Mutating a nanobody against the chemotaxis protein CheW

The target is the purine-binding chemotaxis protein CheW from Oryzihumus.

Target sequence: MNGTRQLSSFTVDDGLFGLDVEHVQEVIRTPRITPVPLAPPAVLGLANLRGQVVTVLDLRTRLGLEPRPGPGAVTVVVRHEGEVVGLVADAPGDVFEVDEDQQDPPPEALTGPPADLISGTCRLPDRLLLVLDVEQAVRVTAPA

Starting nanobody sequence: EVQLVESGGGLVQAGGSLRLSCVASGIIDSYGMMAWYRQPPGNERDWVATIIGDLTWYADSVKGRFTVSRDNAKNTLYLQMNSLEPEDTATYYCWDDDRNIWGQGTLVTVSS

Structure prediction before any mutation:
Amino acid sequence: MNGTRQLSSFTVDDGLFGLDVEHVQEVIRTPRITPVPLAPPAVLGLANLRGQVVTVLDLRTRLGLEPRPGPGAVTVVVRHEGEVVGLVADAPGDVFEVDEDQQDPPPEALTGPPADLISGTCRLPDRLLLVLDVEQAVRVTAPA
Amino acid sequence: EVQLVESGGGLVQAGGSLRLSCVASGIIDSYGMMAWYRQPPGNERDWVATIIGDLTWYADSVKGRFTVSRDNAKNTLYLQMNSLEPEDTATYYCWDDDRNIWGQGTLVTVSS
């Protein structure tokens, strides 16, 4: 790939979010989650993925969006610097190949809970893709 | 060239409500990012609310009292302000991220 960036995408409500594909281990149906007492609000709990215990976070809560009953249907398994974390989202999206002229810095209007979580945006033909900061996305303690 | 024009500001008693409108003179993306900001007298411009598609976020100071919405058929962004307090007094501006443009502002004064 000659200087292009590939983003694995997924949705929360009508919003489209993405991570560099190199950080996405897999996208699976949300597994059974064992709640953790006194965990931060965004922590749904722990899941056993083929013998590996993985912390599962609710992306909706991390983004500061209104809560809804039940976890989202899919879990994006994210790998970064030796950590593996599940991010629960509503649905999987496509893989997008984007180049430099489609990418913008984080918008100034994104303040509050999503501000530290969004590292930039990508303009697609019919929608905006919000790029997650992988380091922030895997943190157990969410800002907000 | 697209311009944004806010309206609906005025003088209101504490506890009252106002609905602000921001009308775009051209086509705006239905999924794009738009926002409301406010500038209290003698202070910096503060973020109030953001809308991307149907996703909405609010500053803590207005959460539960203000609602942002969009009518794409009318190219209009709204801010419904309820339970107004004197500290909500400010000039309110709408902003369109895609074009990086601001409206001229509409003054809201909340008396005690």

All structures and binding effects described here are computed, not measured.

The first design makes I52L in the binder's CDR2 (numbering runs sequentially along each chain), where Ile52 rests against the target's Leu130. The predicted grip on the target tightens, and this becomes the baseline. Leu52 keeps that contact and adds the target's Pro107 and Leu128, probably because branching farther from the backbone suits this nonpolar patch. Elsewhere, binder Tyr31 gains a hydrogen bond to the target backbone, while Thr50 loses one.

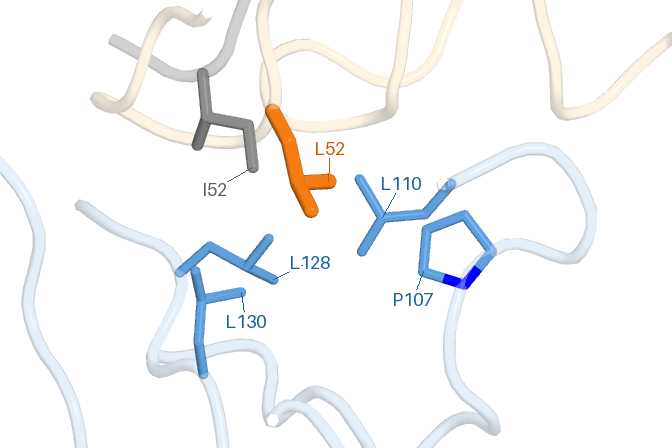
I52L near Pro107, Leu128 and Leu130, with the old side chain gray, the new one orange and target residues blue. Throughout, dashed lines are the polar contacts of just the one model drawn; the text counts only contacts that most of the models share.

The next design combines Y31D, T56D and Y58F. In CDR1, Tyr31 lies against the target's Asp126, Arg127 and Leu128 and hydrogen-bonds to the Asp126 backbone. Thr56 and Tyr58 only graze the target's Leu65 and Glu66, respectively. Predicted affinity falls sharply, and the baseline stays. Asp31 retains only Leu128, Asp56 remains peripheral, and Phe58 makes no lasting contact. Replacing a ring with a negative charge near Asp126 may hurt, though the mutations are not separated.

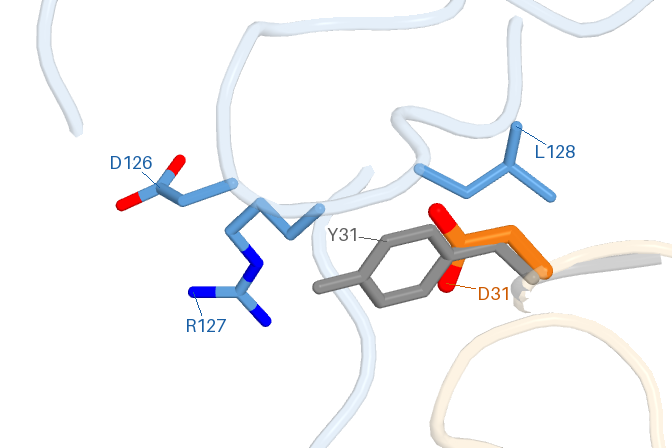
Y31D beside the target's Asp126, Arg127 and Leu128.

L55V shortens a CDR2 residue that touches the target's Gly15, Phe17, Leu65 and Leu130. The computed effect is strongly favorable for binding, and the mutation is kept. Val55 contacts just Phe17 and Leu130, but binder Trp57 now reaches the target's Leu110 and Ile118. The smaller side chain may let the tryptophan settle more snugly.

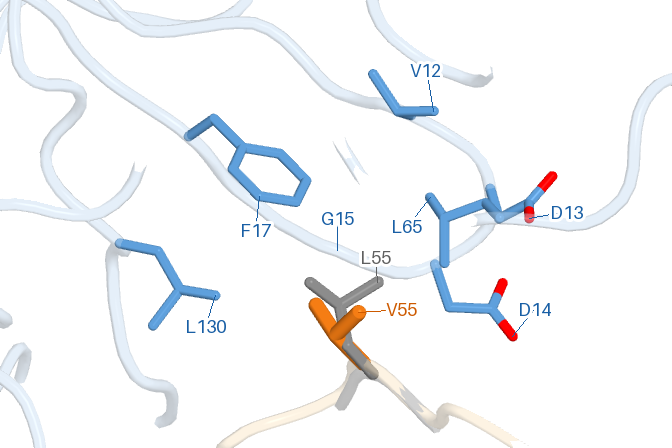
L55V among the target's Gly15, Phe17, Leu65 and Leu130.

T50F replaces a CDR2 threonine that has no lasting target contact in the baseline. The variant shows essentially unchanged predicted binding and is set aside. Phe50 reaches the target's Leu110 as binder Trp57 loses it, so one contact may simply replace another.

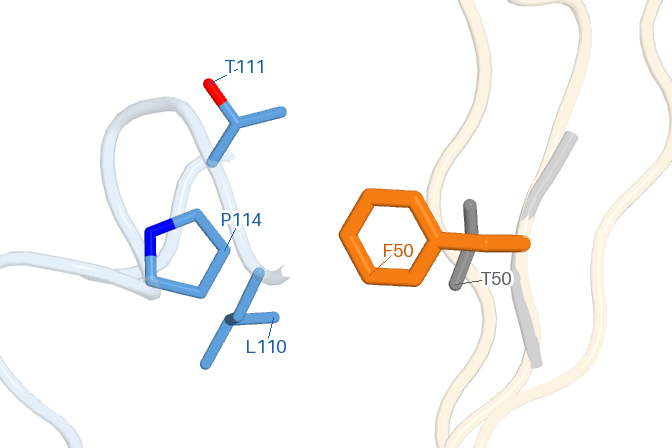
T50F near the target's Leu110, Thr111 and Pro114.

D54Y changes a CDR2 aspartate that touches the target's Asp14 and forms a salt bridge with its Arg127. The modelled grip loosens greatly, so Asp54 stays. The variant cannot be placed reliably on the target, leaving its contacts unknown. Losing the charge that pairs with arginine is a plausible cause.

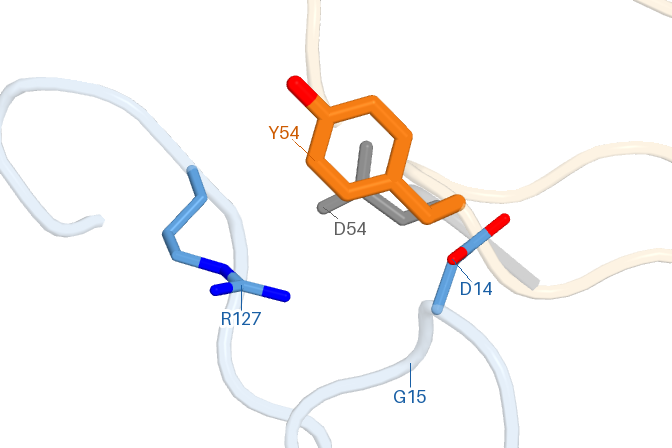
D54Y laid onto the baseline pose, near the target's Asp14 and Arg127.

D98T alters a CDR3 residue with no persistent target contact. Predicted affinity stays about where it was, and the baseline is unchanged. Thr98 does not engage the target either, which probably explains the indifference.

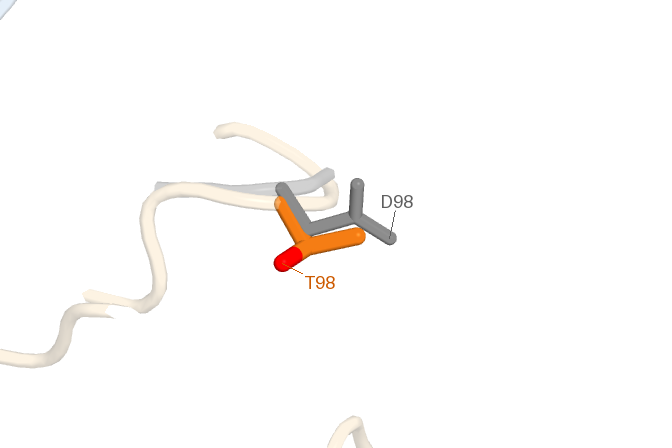
D98T, with no target residue close enough to draw.

Another design joins Y31L, L52G and T56S. Tyr31 holds the target's Asp126 to Leu128 stretch, Leu52 meets its Pro107, Leu128 and Leu130, and Thr56 skims its Leu65. The computed effect is strongly unfavorable, and the design is dropped. Leu31 still touches Asp126 and Arg127 without the hydrogen bond, Ser56 remains marginal, and Gly52 makes no stable contact. Uncovering the nonpolar patch beneath position 52 is a likely cost, though it is not tested alone.

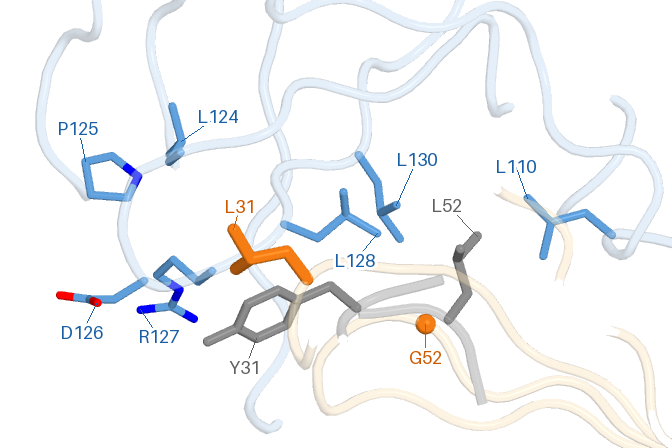
Y31L and L52G near the target's Asp126, Arg127, Leu128 and Leu130.

L52I, D54G and V55L come next. Leu52 covers the target's Pro107, Leu128 and Leu130, Asp54 pairs with its Arg127, and Val55 touches its Phe17 and Leu130. The variant shows much weaker predicted binding and is discarded. In a shifted pose, Ile52 keeps only Leu130, Gly54 has no salt bridge, and Leu55 meets the target's Gly15, Phe17 and Leu65. Undoing both earlier gains while removing a charge probably accounts for the loss.

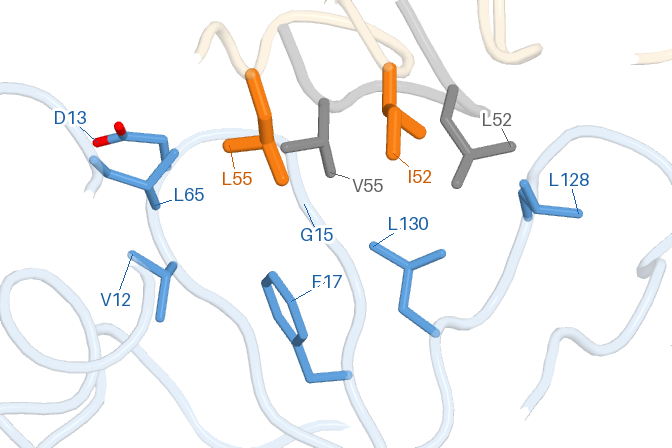
V55L and L52I near the target's Phe17, Leu65, Leu128 and Leu130.

L52Y puts an aromatic ring where leucine contacts the target's Pro107, Leu128 and Leu130. The predicted grip loosens markedly, so Leu52 stays. Tyr52 trades Pro107 for the target's Gly15 and hydrogen-bonds to the backbone of its Leu16 and Leu128. However, the binder shifts, losing the Tyr31 hydrogen bond and the Asp54 salt bridge. Accommodating the ring seems to cost more than its new bonds return.

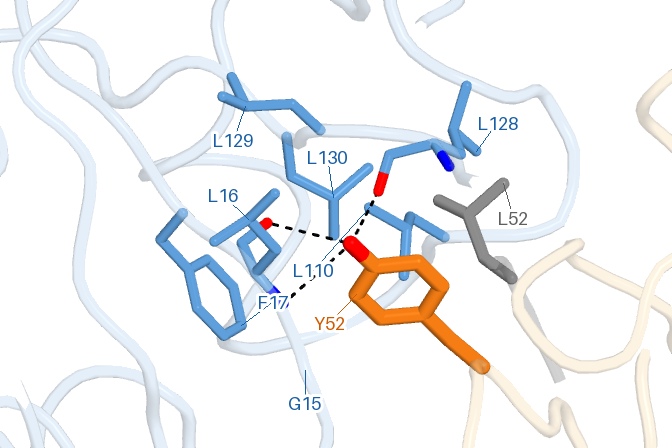
L52Y among the target's Gly15, Leu16, Leu128 and Leu130.

The next design carries Y31F, G53N and T56V. Tyr31 hydrogen-bonds to the target's Asp126, while Gly53 and Thr56 brush its Leu128 and Leu65, respectively. Computed affinity falls steeply, and the baseline holds. No dependable pose emerges, so contacts cannot explain the result. Asparagine might crowd a turn that suits glycine, but that is conjecture.

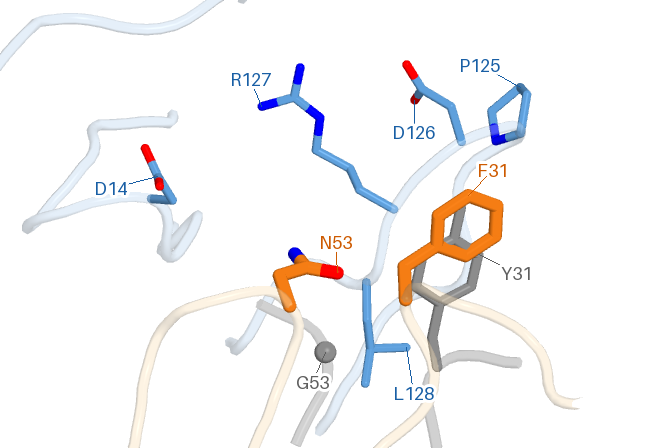
Y31F and G53N near the target's Asp14, Asp126, Arg127 and Leu128.

L52F, D54K and W57G all fall in CDR2. Leu52 sits on the patch around the target's Leu128, and Asp54 pairs with its Arg127. Trp57 lies among the target's Leu65, Leu110, Pro114 and Ile118 and hydrogen-bonds to its Leu63 backbone. The predicted effect is highly unfavorable, and nothing is kept. The pose is uncertain, but added bulk, a reversed charge and a missing ring could each contribute.

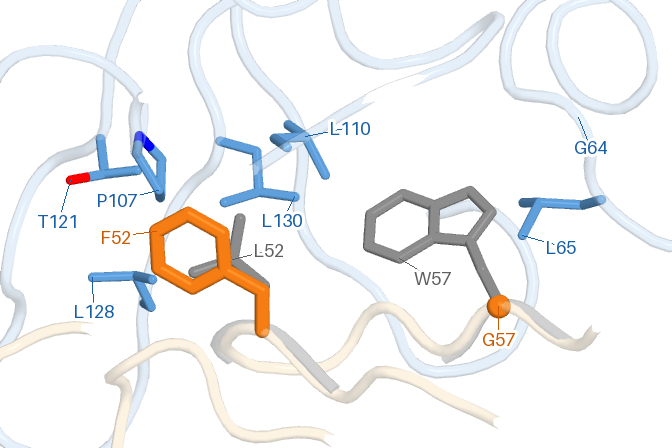
L52F and W57G laid onto the baseline pose, near the target's Leu65, Pro107, Leu110 and Leu128.

L52F is then combined with V55Y and W57I. Leu52 and Val55 share the target's Leu130, Val55 also meets its Phe17, and Trp57 spans its Leu65 and Pro114. The variant shows greatly reduced binding in the prediction and is dropped. It has no reliable pose. All the replacements offer nonpolar surface, which suggests that shape matters too.

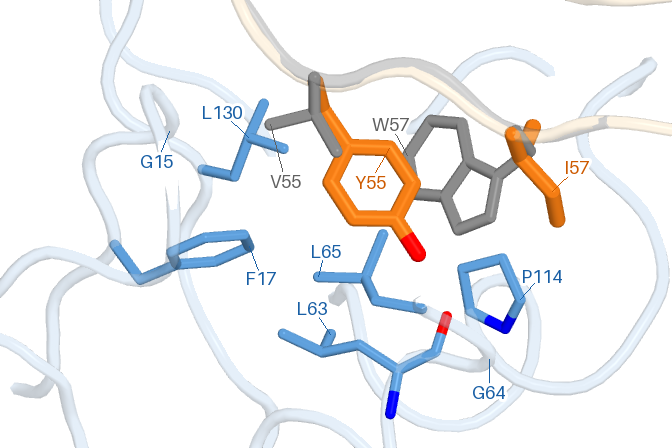
W57I and V55Y laid onto the baseline pose, near the target's Phe17, Leu65 and Pro114.

D54L exchanges the aspartate beside the target's Asp14 and Arg127 for a nonpolar residue of similar size. The modelled grip loosens severely, and Asp54 remains. New contacts cannot be assigned with confidence. Since leucine and tyrosine both fare poorly, lost charge is a likelier explanation than bulk alone.

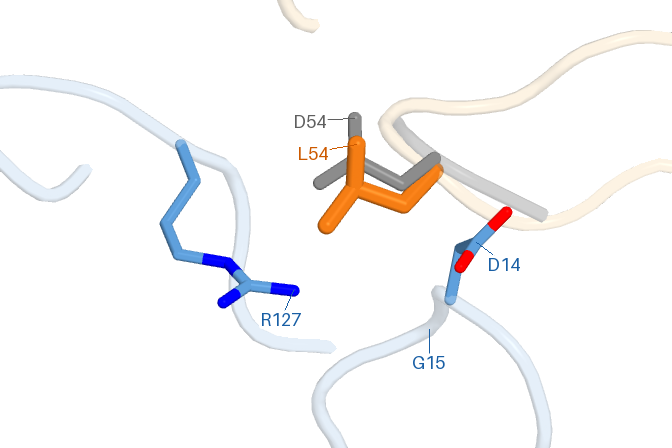
D54L laid onto the baseline pose, near the target's Asp14 and Arg127.

W57L replaces the ring that contacts the target's Leu63, Leu65, Leu110, Pro114 and Ile118. Expected affinity falls a long way, so Trp57 is retained. Although the pose is unresolved, this single mutation isolates the position. Leucine probably covers too little surface, and its side chain cannot donate a hydrogen bond.

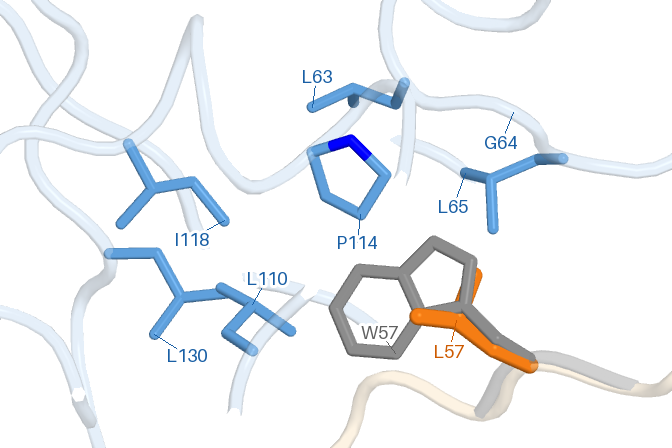
W57L laid onto the baseline pose, among the target's Leu63, Leu65, Pro114 and Ile118.

Y31G, T56S and W57Y follow. Tyr31 lies along the target's Asp126 to Leu128, Thr56 grazes its Leu65, and Trp57 bridges its Leu65 and Ile118. The computed effect is very unfavorable, and the baseline stands. No trustworthy pose shows why. Tyrosine may be a poor substitute for tryptophan, but removing the side chain at position 31 could matter as well.

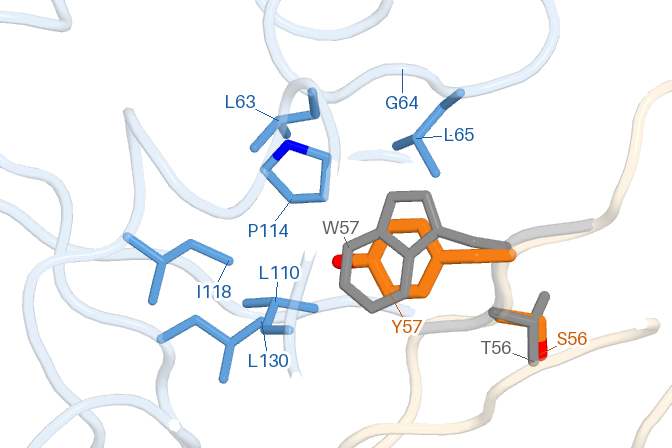
W57Y and T56S laid onto the baseline pose, near the target's Leu63, Leu65 and Ile118.

The next design brings together Y31L, T50F and D98T. Tyr31 contacts the target's Asp126, Arg127 and Leu128, whereas Thr50 and Asp98 have no regular partners on it. The variant shows improved predicted binding and becomes the baseline. Leu31 gives up Asp126 but keeps Arg127 and Leu128, Phe50 meets the target's Leu110 and Pro114, and Thr98 stays unengaged. Binder Asp29 gains a salt bridge to the target's Arg123, while framework residues Trp47 and Lys63 reach its Thr111 and Gly64 backbone, respectively. Binder Trp57 again loses Leu110. T50F and D98T are neutral separately and Y31L is never tried alone, so the credit goes to the combination.

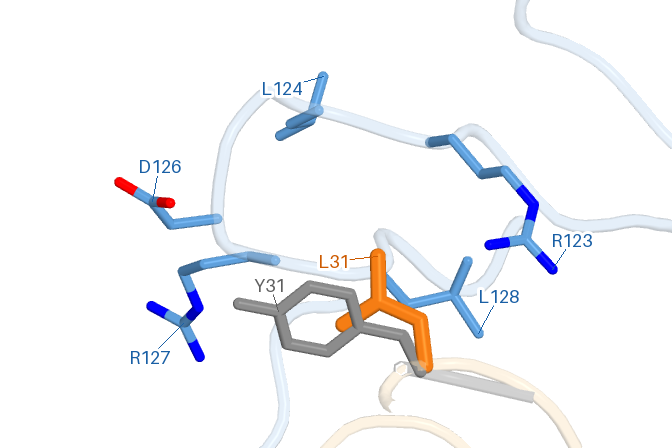
Y31L near the target's Arg123, Asp126, Arg127 and Leu128.

This design is the best overall, carrying Y31L, T50F, I52L, L55V and D98T. It has a confidently modelled interface and is predicted to bind far better than the starting nanobody.

Final sequence: EVQLVESGGGLVQAGGSLRLSCVASGIIDSLGMMAWYRQPPGNERDWVAFILGDVTWYADSVKGRFTVSRDNAKNTLYLQMNSLEPEDTATYYCWDDTRNIWGQGTLVTVSS

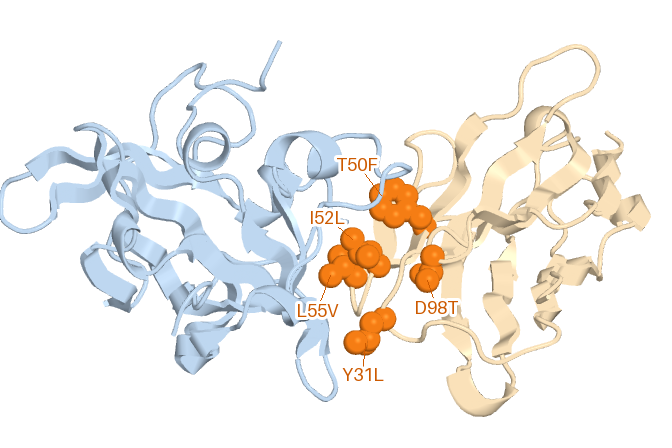
The final complex, with the target pale blue, the binder pale orange and the mutated side chains as orange spheres.

Against this target, the predictions favor a closely fitted, largely nonpolar CDR2. They prefer leucine at binder position 52 over the target's Pro107, Leu128 and Leu130, a compact valine at 55 beside its Phe17, and tryptophan at 57 to cover its Leu65, Pro114 and Ile118 and bond to its Leu63 backbone. Acidic binder residues complement the target's arginines, with Asp54 facing Arg127 and Asp29, untested by mutation, facing Arg123. Binder position 31 accepts tyrosine, or leucine alongside Phe50 and Thr98, and positions 50 and 98 tolerate the changes tried. The predictions argue against an aromatic ring or glycine at 52, a larger residue at 55, a smaller one at 57, and loss of the negative charge at 54.